The surface this binder covers on the MaoC domain-containing protein dehydratase is made mostly of loops. One stretch runs out of a helix and presents a methionine, a phenylalanine and a glycine. A second offers backbone groups for hydrogen bonding beside a proline and a tyrosine, and a third carries two glutamates.

Target sequence: MPPQDKRYFEDLVEGQTFDCGSVAVTKDEMLEFAERYDPQSIHLNEEAAGNSMFGDLIASGWLTCALTTRLLVEGYMNKNATLGGRGMDEIRWHKPVYAGSTLSVTVELVEKDSGRNPAFGHTKVKIVTTNEQGETVLTMYGLGLVEKRKASSE

The binder is a nanobody with this starting sequence: ELQLVESGGGLVQAGGSLTVSCAASGFTLSSYPMHWSRQAPGKERELVATITRGGNTFQADTVKGRFTISRDNAKNTLYLQMNSLKPEDTAMYYCARRKGSDSRDFYWGQGTQVTVSG

This is the structural model for those sequences.
Amino acid sequence: MPPQDKRYFEDLVEGQTFDCGSVAVTKDEMLEFAERYDPQSIHLNEEAAGNSMFGDLIASGWLTCALTTRLLVEGYMNKNATLGGRGMDEIRWHKPVYAGSTLSVTVELVEKDSGRNPAFGHTKVKIVTTNEQGETVLTMYGLGLVEKRKASSE
Amino acid sequence: ELQLVESGGGLVQAGGSLTVSCAASGFTLSSYPMHWSRQAPGKERELVATITRGGNTFQADTVKGRFTISRDNAKNTLYLQMNSLKPEDTAMYYCARRKGSDSRDFYWGQGTQVTVSG
């Protein structure tokens, strides 16, 4: 996408919402992620998961965060003059995520702070991930840096 | 608006068979793992069977080979087929769906009584 299409810090308005699209959660990806990063039996073994209080194989909460971040990047961050992220606050996994689910991400800009630096400002966004049933499965707050527009000069 | 309504309980002789059912409304039953649990008087509630979203089933050891959980997605109804019933199977039977990630966070029906006489 051309750089001149990007939103700069001054273009952002507190209360603005962004639809970051959706992604399917596949069993293969759940198993691959869990084997590598979160190898609990409820994420890897269908028999163990089926006999557990969850009653089925569930995605690692960290996979849900990774999928959410992909949608956040594609649907929000890459459309801004983003300098980077400074962290994620208040991560909460509200409901299990099952194989075959579709996750959708919505972002709300809850805070912007220009500060004193002429090059960038700080943003705080609320990130909400829902499943195809409309249930919230993940919430977190993203802390970011967005470039300010440069003053016109010769 | 979410409801789970069990039916089909009754009195049955030892060695007999019975099917209980659970009509679900307010959600699509096949979108969630579903369970049957039971509670005998003075006892703790016991999970007896589970069906996953994909249709795989699991049974508690106490009912292994005798009870079969199934569902009919077109009718949004869960079933428990109980064979070779024993007096110790006498209990209130509940269908259940997990509500959230906490261990006790389930939606329950009102239950249907199964009484097995010896």

Numbering is sequential along each chain and follows no antibody scheme. All structures here are computed, and each effect comes from comparing predicted interfaces, with nothing measured.

At the start, the binder's CDR1 places Y32 against target Q133 and E135, and P33 against target G55, D56 and Y98. In CDR2, R53 forms a salt bridge with target E132 while F58 lies on the helix. CDR3 follows the target loops around M53 and H94. Each variant is built on the working design, the best one so far, and compared with it.

R53→Q + S101→L is predicted to impair binding severely. Binder R53 normally pairs with target E132, rests on Y98 and hydrogen bonds to the target's S101, while the binder's own S101, in CDR3, hydrogen bonds to the backbone of target H94. Glutamine gives up the charge and leucine the hydroxyl. The variant has no reliable placement on the target, and either change could be responsible.

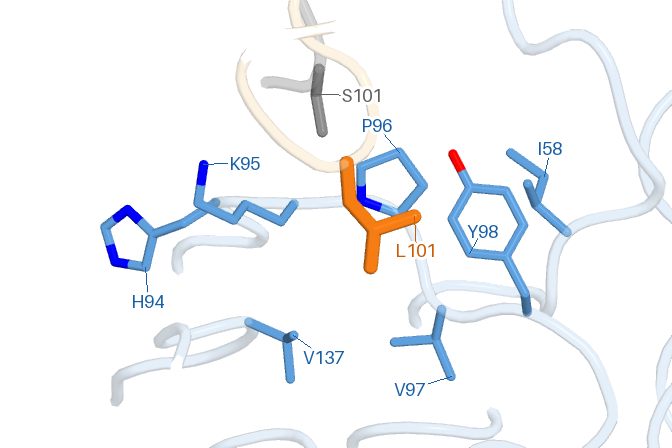
S101→L overlaid on the earlier pose near target H94, K95 and P96, with the old side chain gray, the new one orange and target residues blue. Each close-up shows one of several predicted models, with close polar atoms joined by dashes; the text follows the consensus of the predictions, so the two can differ.

F58→Y + S101→K scores far below the working design. Binder F58 lies against target E47, G50 and N51, and tyrosine adds only a hydroxyl to that ring. Lysine is the more drastic substitution, putting a long, positive chain where a small serine meets the target backbone. No dependable complex emerges to show new contacts.

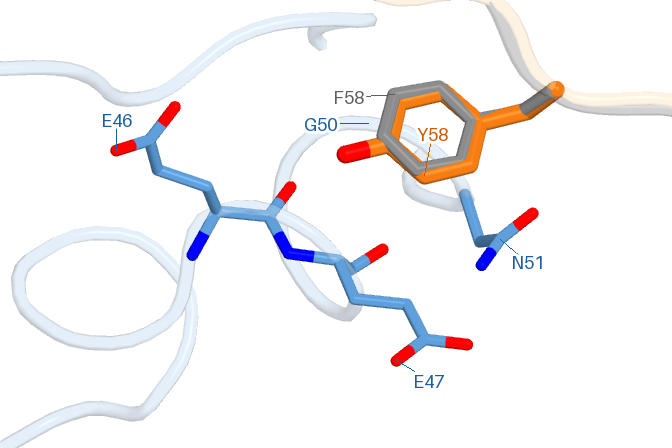
F58→Y overlaid on the earlier pose beside target E46, E47, G50 and N51.

F58→Y + S101→N is predicted to improve binding. Binder Y58 touches the same three helix residues as the phenylalanine. N101 hydrogen bonds to the backbone of target W93, pairs its own backbone with that of H94, and sits against H94 and K95. A short, neutral amide suits exposed backbone, which plausibly explains the gain, although neither change is isolated. Tyrosine's acceptance here also points to lysine as the trouble in the previous variant. Both changes enter the working design.

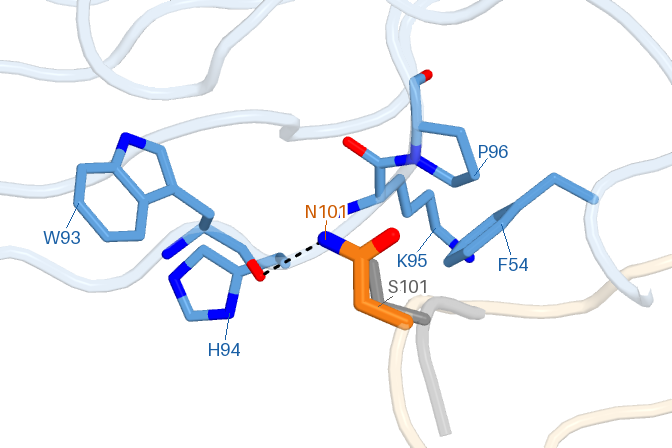
S101→N with target F54, W93, H94, K95 and P96.

With Q59→Y + N101→K, binding is predicted to diminish sharply. Binder Q59, in CDR2, only grazes target N51, whereas N101 holds the W93 to K95 stretch. The variant cannot be placed with confidence. Losing the asparagine seems the likelier cause, since it has more contacts to give up.

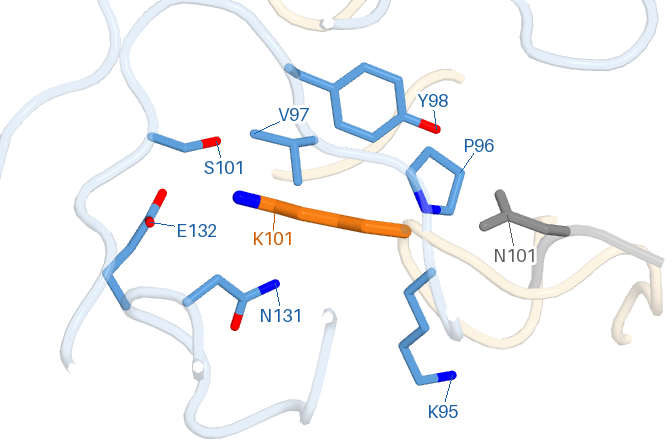
N101→K overlaid on the earlier pose near target K95, P96, Y98 and E132.

P33→E + T50→V is predicted to bind much worse. Both binder positions rest on target G55, and P33 also meets D56 and Y98. Glutamate would bring a negative charge near that aspartate and replace a compact ring with a flexible chain, while valine roughly preserves threonine's shape. Chemistry thus casts suspicion on the glutamate, but there is no trustworthy pose to check.

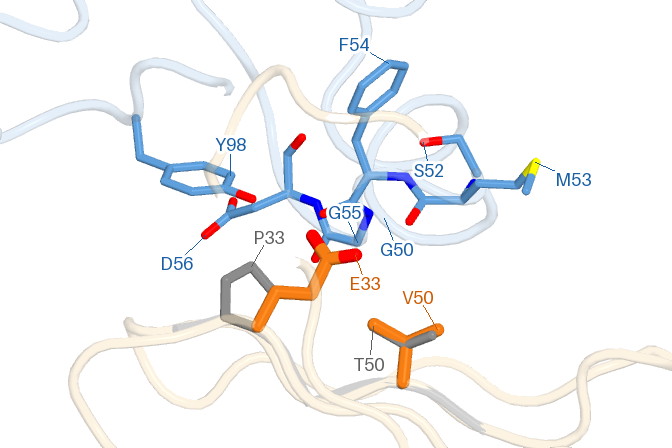
P33→E + T50→V overlaid on the earlier pose near target G50, G55, D56 and Y98.

Y58→F + N101→R falls far below the working design in score, and its position on the target is uncertain. Binder position 58 merely regains the phenylalanine that lies on the helix in the starting complex. The more probable problem is arginine, which trades asparagine's fit along target W93 and H94 for a long, positive side chain near K95.

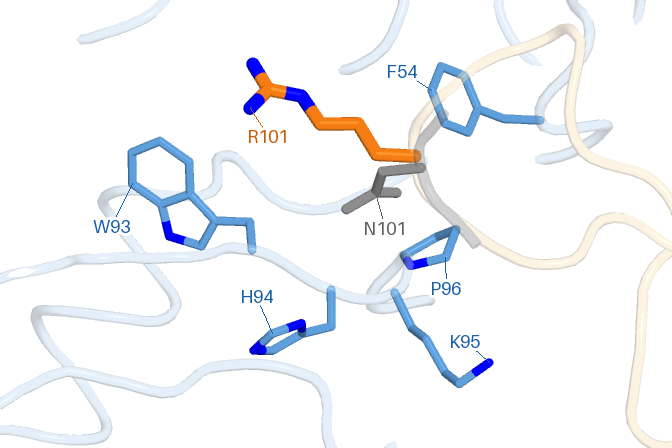
N101→R overlaid on the earlier pose among target F54, W93, H94, K95 and P96.

T50→V + F106→M leaves predicted binding essentially unchanged. Binder V50 covers target G55 as threonine does, which supports blaming the glutamate in the earlier P33→E pair. In CDR3, F106 leans on target M53, whereas methionine finds no consistent partner. Neither change is kept.

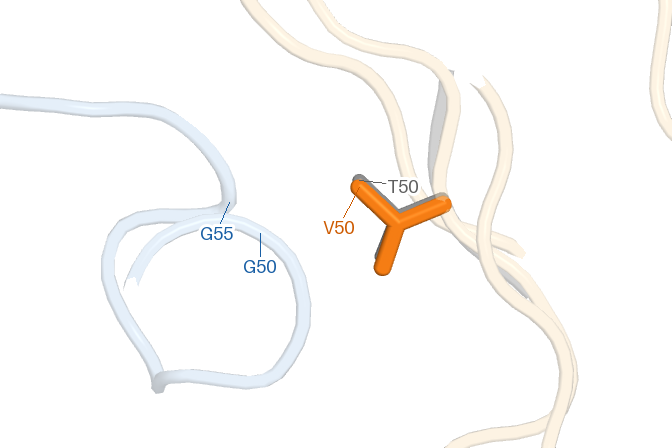
T50→V beside target G50 and G55.

Y32→W + R53→Q is predicted to diminish binding greatly. Binder Y32 hydrogen bonds to target E135 and R53 pairs with E132, so the variant disturbs a partner of each glutamate. Tryptophan lacks the hydroxyl and glutamine cannot form a salt bridge. With no credible complex, the two effects remain entangled.

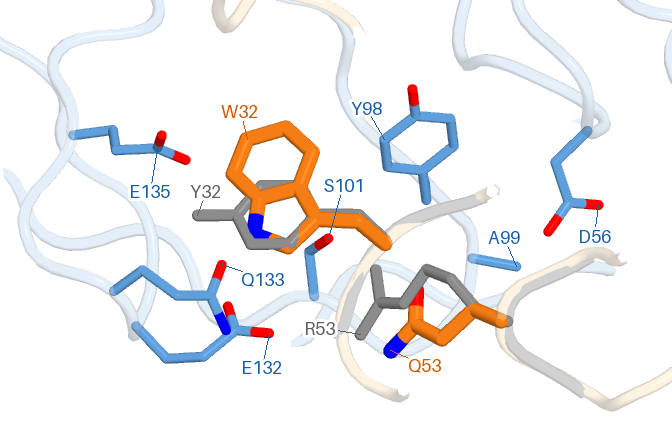
Y32→W + R53→Q overlaid on the earlier pose near target D56, Y98, E132 and E135.

H35→F scores above the working design. Binder H35, at the end of CDR1, only brushes the target loop from S52 to G55, while phenylalanine settles against M53 and G55. The larger, nonpolar ring probably fills this space more fully, even though binder R98 and F106 lose their packing against target M53. F35 is carried forward.

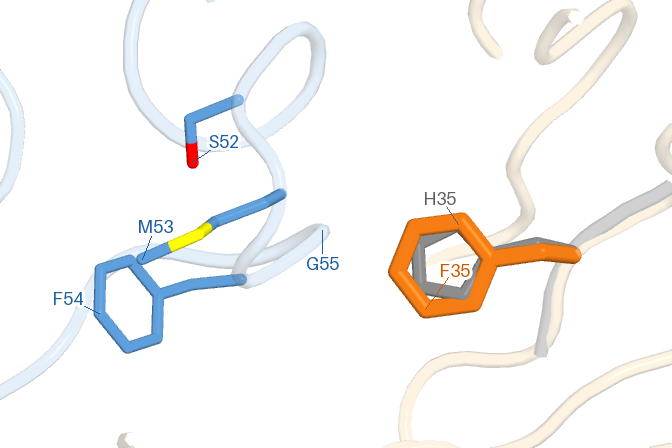
H35→F against target S52, M53, F54 and G55.

F35→H + F106→I is predicted to boost binding. The restored binder H35 now touches target M53 and hydrogen bonds to its backbone, which phenylalanine's ring cannot do. I106 lies against the same methionine, which F106 hardly reaches in the preceding design. The interface shifts elsewhere too: binder S31 gains target Q133 and framework L47 gains N51 and S52, while binder P33 and R53 let go of target D56, and Y58 of N51.

Because position 35 is back to histidine, this sequence differs from the F58→Y + S101→N design only by F106→I. The net gain over that design therefore belongs to isoleucine, whose smaller, branched shape may let its neighbours close around the methionine. The working design now has H35 and I106.

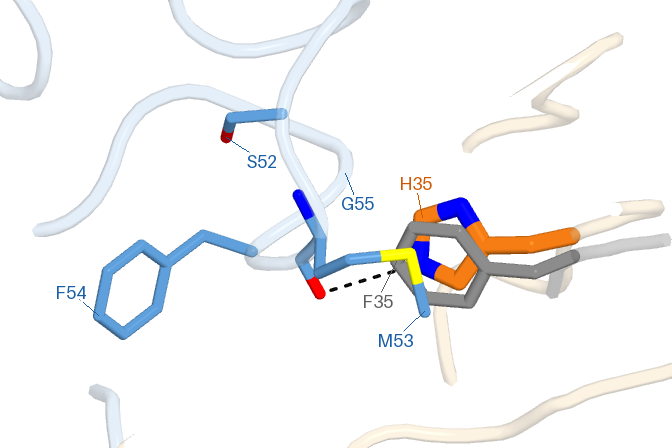
F35→H against target S52, M53, F54 and G55.

H35→N is predicted to bind worse. Asparagine still touches target M53 but loses the hydrogen bond to its backbone, perhaps because the smaller side chain cannot reach it at a suitable angle. The binder recovers its earlier contacts with target D56 and N51, yet Y58 leaves target E46 and N101 stops packing against H94. Histidine stays.

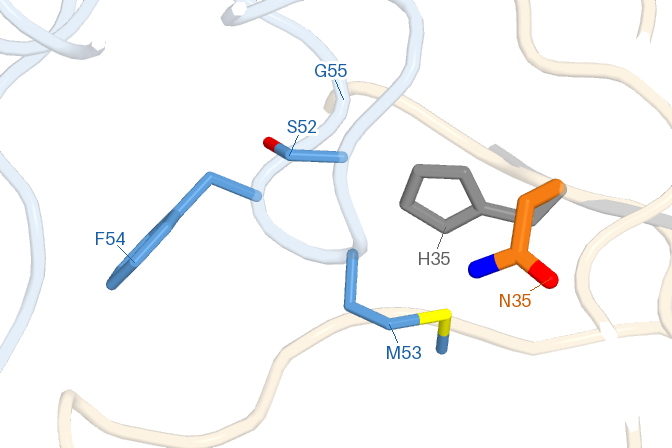
H35→N against target S52, M53, F54 and G55.

Y32→E is predicted to impair binding heavily. Binder Y32 lies against target E135 and hydrogen bonds to it, whereas glutamate puts one negative charge beside another. Replacing a hydrogen bond with repulsion is the likely cause. Contacts also disappear elsewhere, between binder S31, T50 and W108 and target Q133, G50 and M53, respectively.

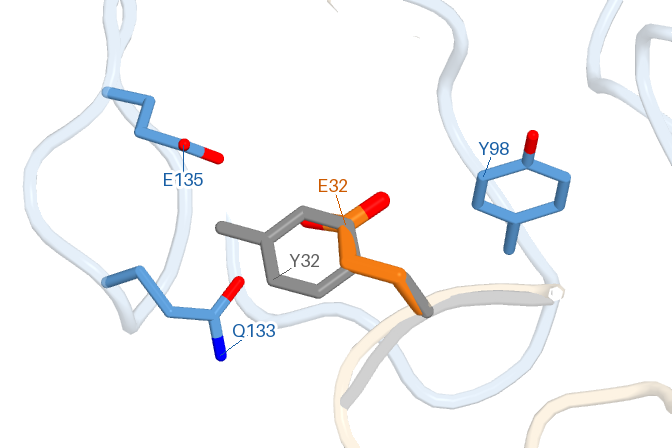
Y32→E near target Y98, Q133 and E135.

N101→K on its own scores far below the working design and yields no reliable pose. Binder N101 here makes two hydrogen bonds to the target backbone and fits against H94, K95 and P96. Lysine is probably too long for that arrangement, and its charge may be unwelcome near target K95. This single change could account for both earlier results with lysine at this position.

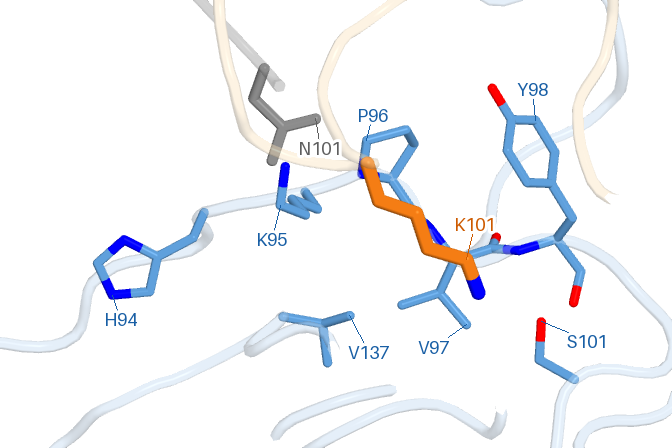
N101→K overlaid on the earlier pose near target H94, K95, P96 and Y98.

For G100→Y, the prediction is much worse binding. Binder G100, in CDR3, makes only glancing contact with target H94, K95 and P96, so lost contacts do not explain why the variant has no convincing placement. Glycine may allow a backbone turn that positions N101, or there may be no room for a ring. A residue can matter while touching very little.

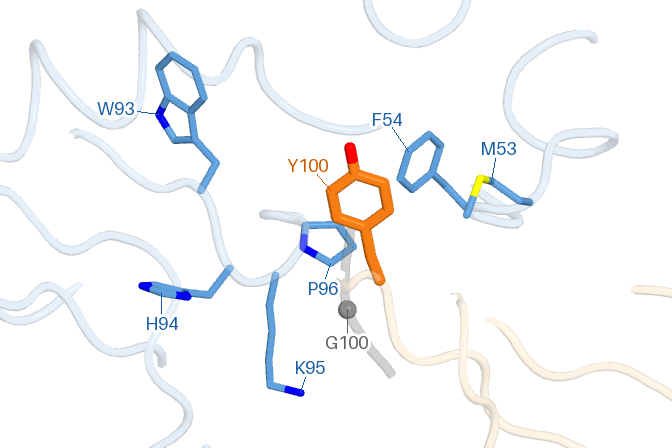
G100→Y near target M53, F54, H94, K95 and P96.

P33→E + Y58→P is predicted to diminish binding steeply, leaving the complex ill defined. Binder P33 normally rests on target G55 and Y98, and Y58 spreads over E46, E47 and G50. Glutamate puts charge into a close packing site, while proline removes the aromatic face and may distort the CDR2 backbone. Either could be enough.

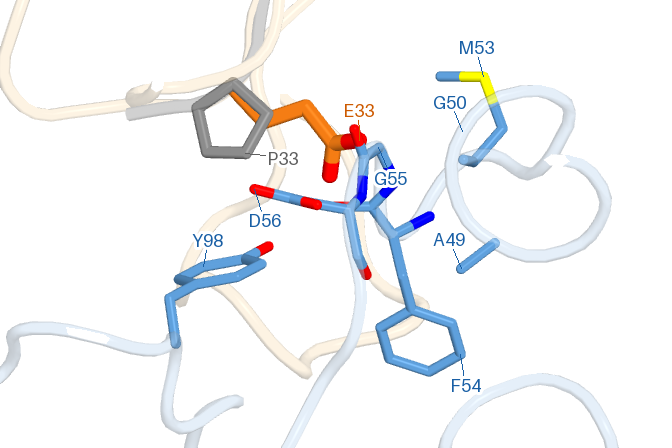
P33→E overlaid on the earlier pose near target F54, G55, D56 and Y98.

S31→T + N101→D scores far below the working design. In CDR1, threonine loosens the contact that S31 makes with target Q133. Binder D101 keeps the backbone pairing with target H94 and still touches H94 and K95, but loses P96 and the hydrogen bond to W93. Aspartate has nearly asparagine's shape without its hydrogen bond donor, which may explain the drop, though threonine could share the blame.

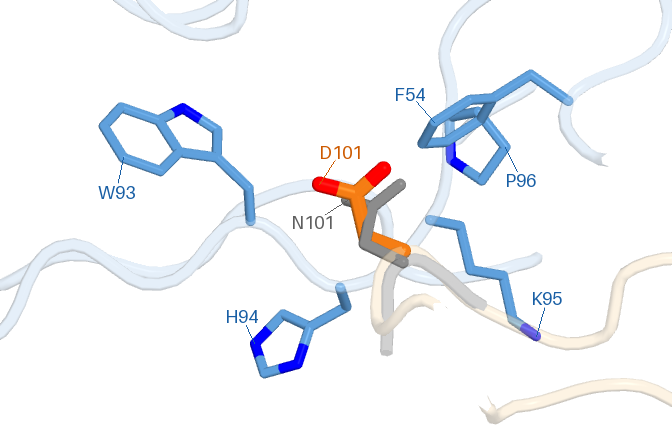
N101→D with target F54, W93, H94, K95 and P96.

Y32→L + N101→I is predicted to impair binding. Binder L32 gives up target E135 and only skims Y98. I101 retains the backbone pairing with target H94 and lies against F54, H94 and P96, but makes no hydrogen bond to W93. Nonpolar contact apparently fails to repay the two lost hydrogen bonds, though the share of each change is unknown.

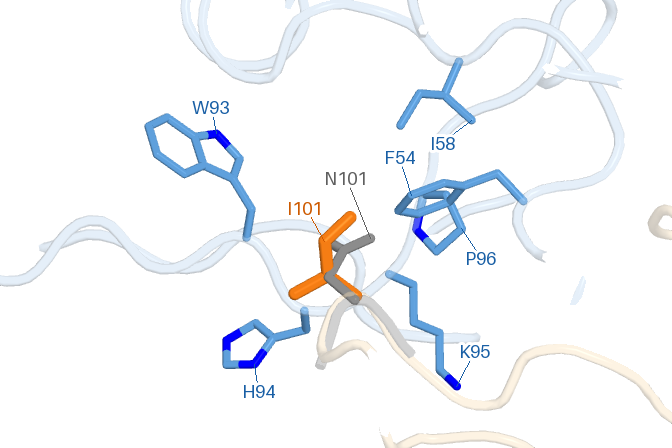
N101→I with target F54, W93, H94, K95 and P96.

R53→N is predicted to bind far worse. Binder R53 lies along target Y98 and reaches E132 with its charged tip. Asparagine has neither that length nor that charge, and the variant finds no dependable pose. Together with the two variants containing R53→Q, this suggests that a neutral amide cannot replace the arginine.

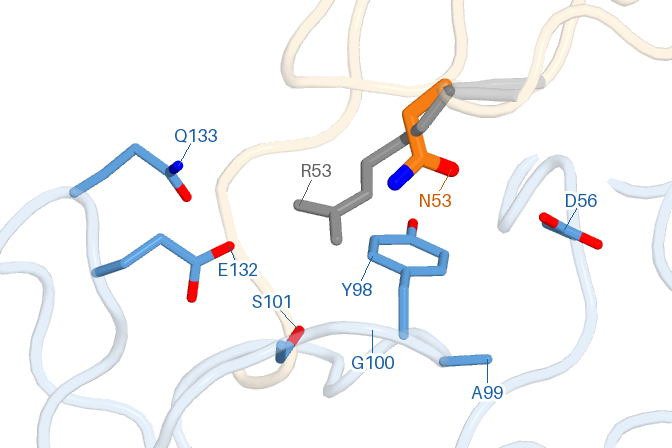
R53→N overlaid on the earlier pose near target D56, Y98, S101 and E132.

The best design overall carries F58→Y + S101→N + F106→I and is predicted to bind far better than the start, with a confidently modelled interface.

Its sequence is: ELQLVESGGGLVQAGGSLTVSCAASGFTLSSYPMHWSRQAPGKERELVATITRGGNTYQADTVKGRFTISRDNAKNTLYLQMNSLKPEDTAMYYCARRKGNDSRDIYWGQGTQVTVSG

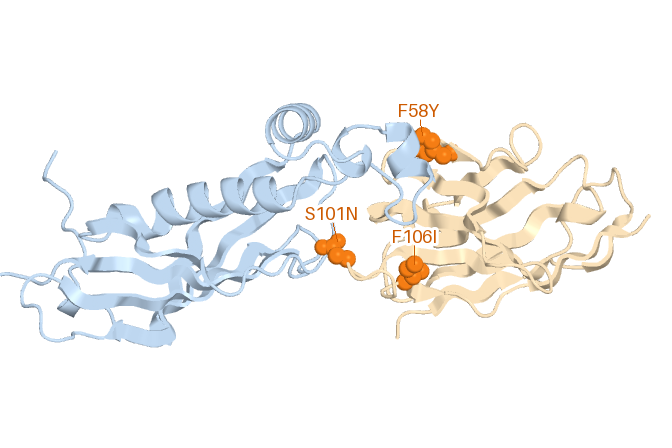
The whole final complex, with the target pale blue, the binder pale orange and the side chains that differ from the start as orange spheres.

The predictions favor a binder that complements the target's two glutamates. Binder R53 supplies a long, positive side chain for E132, while Y32 offers a hydrogen bond and R97 a salt bridge to E135. Along the target's W93 to P96 loop, they favor glycine at binder position 100 followed by asparagine, a compact, neutral hydrogen bond donor, at 101.

Around target M53, the preferred combination is histidine at binder position 35 and a branched, nonpolar isoleucine at 106, with L47, R98 and W108 completing the enclosure. The best design also keeps a compact proline at 33 against target G55 and Y98, and an aromatic ring at 58 on the helix, although neither position is varied alone. Binder position 50 appears to accept valine as well as threonine.

The clearest things to avoid in the binder, by these predictions, are negative charge at 32, asparagine at 35 or 53, a bulky ring at 100 and lysine at 101. Paired changes also argue, less firmly, against glutamate at 33 and arginine or aspartate at 101.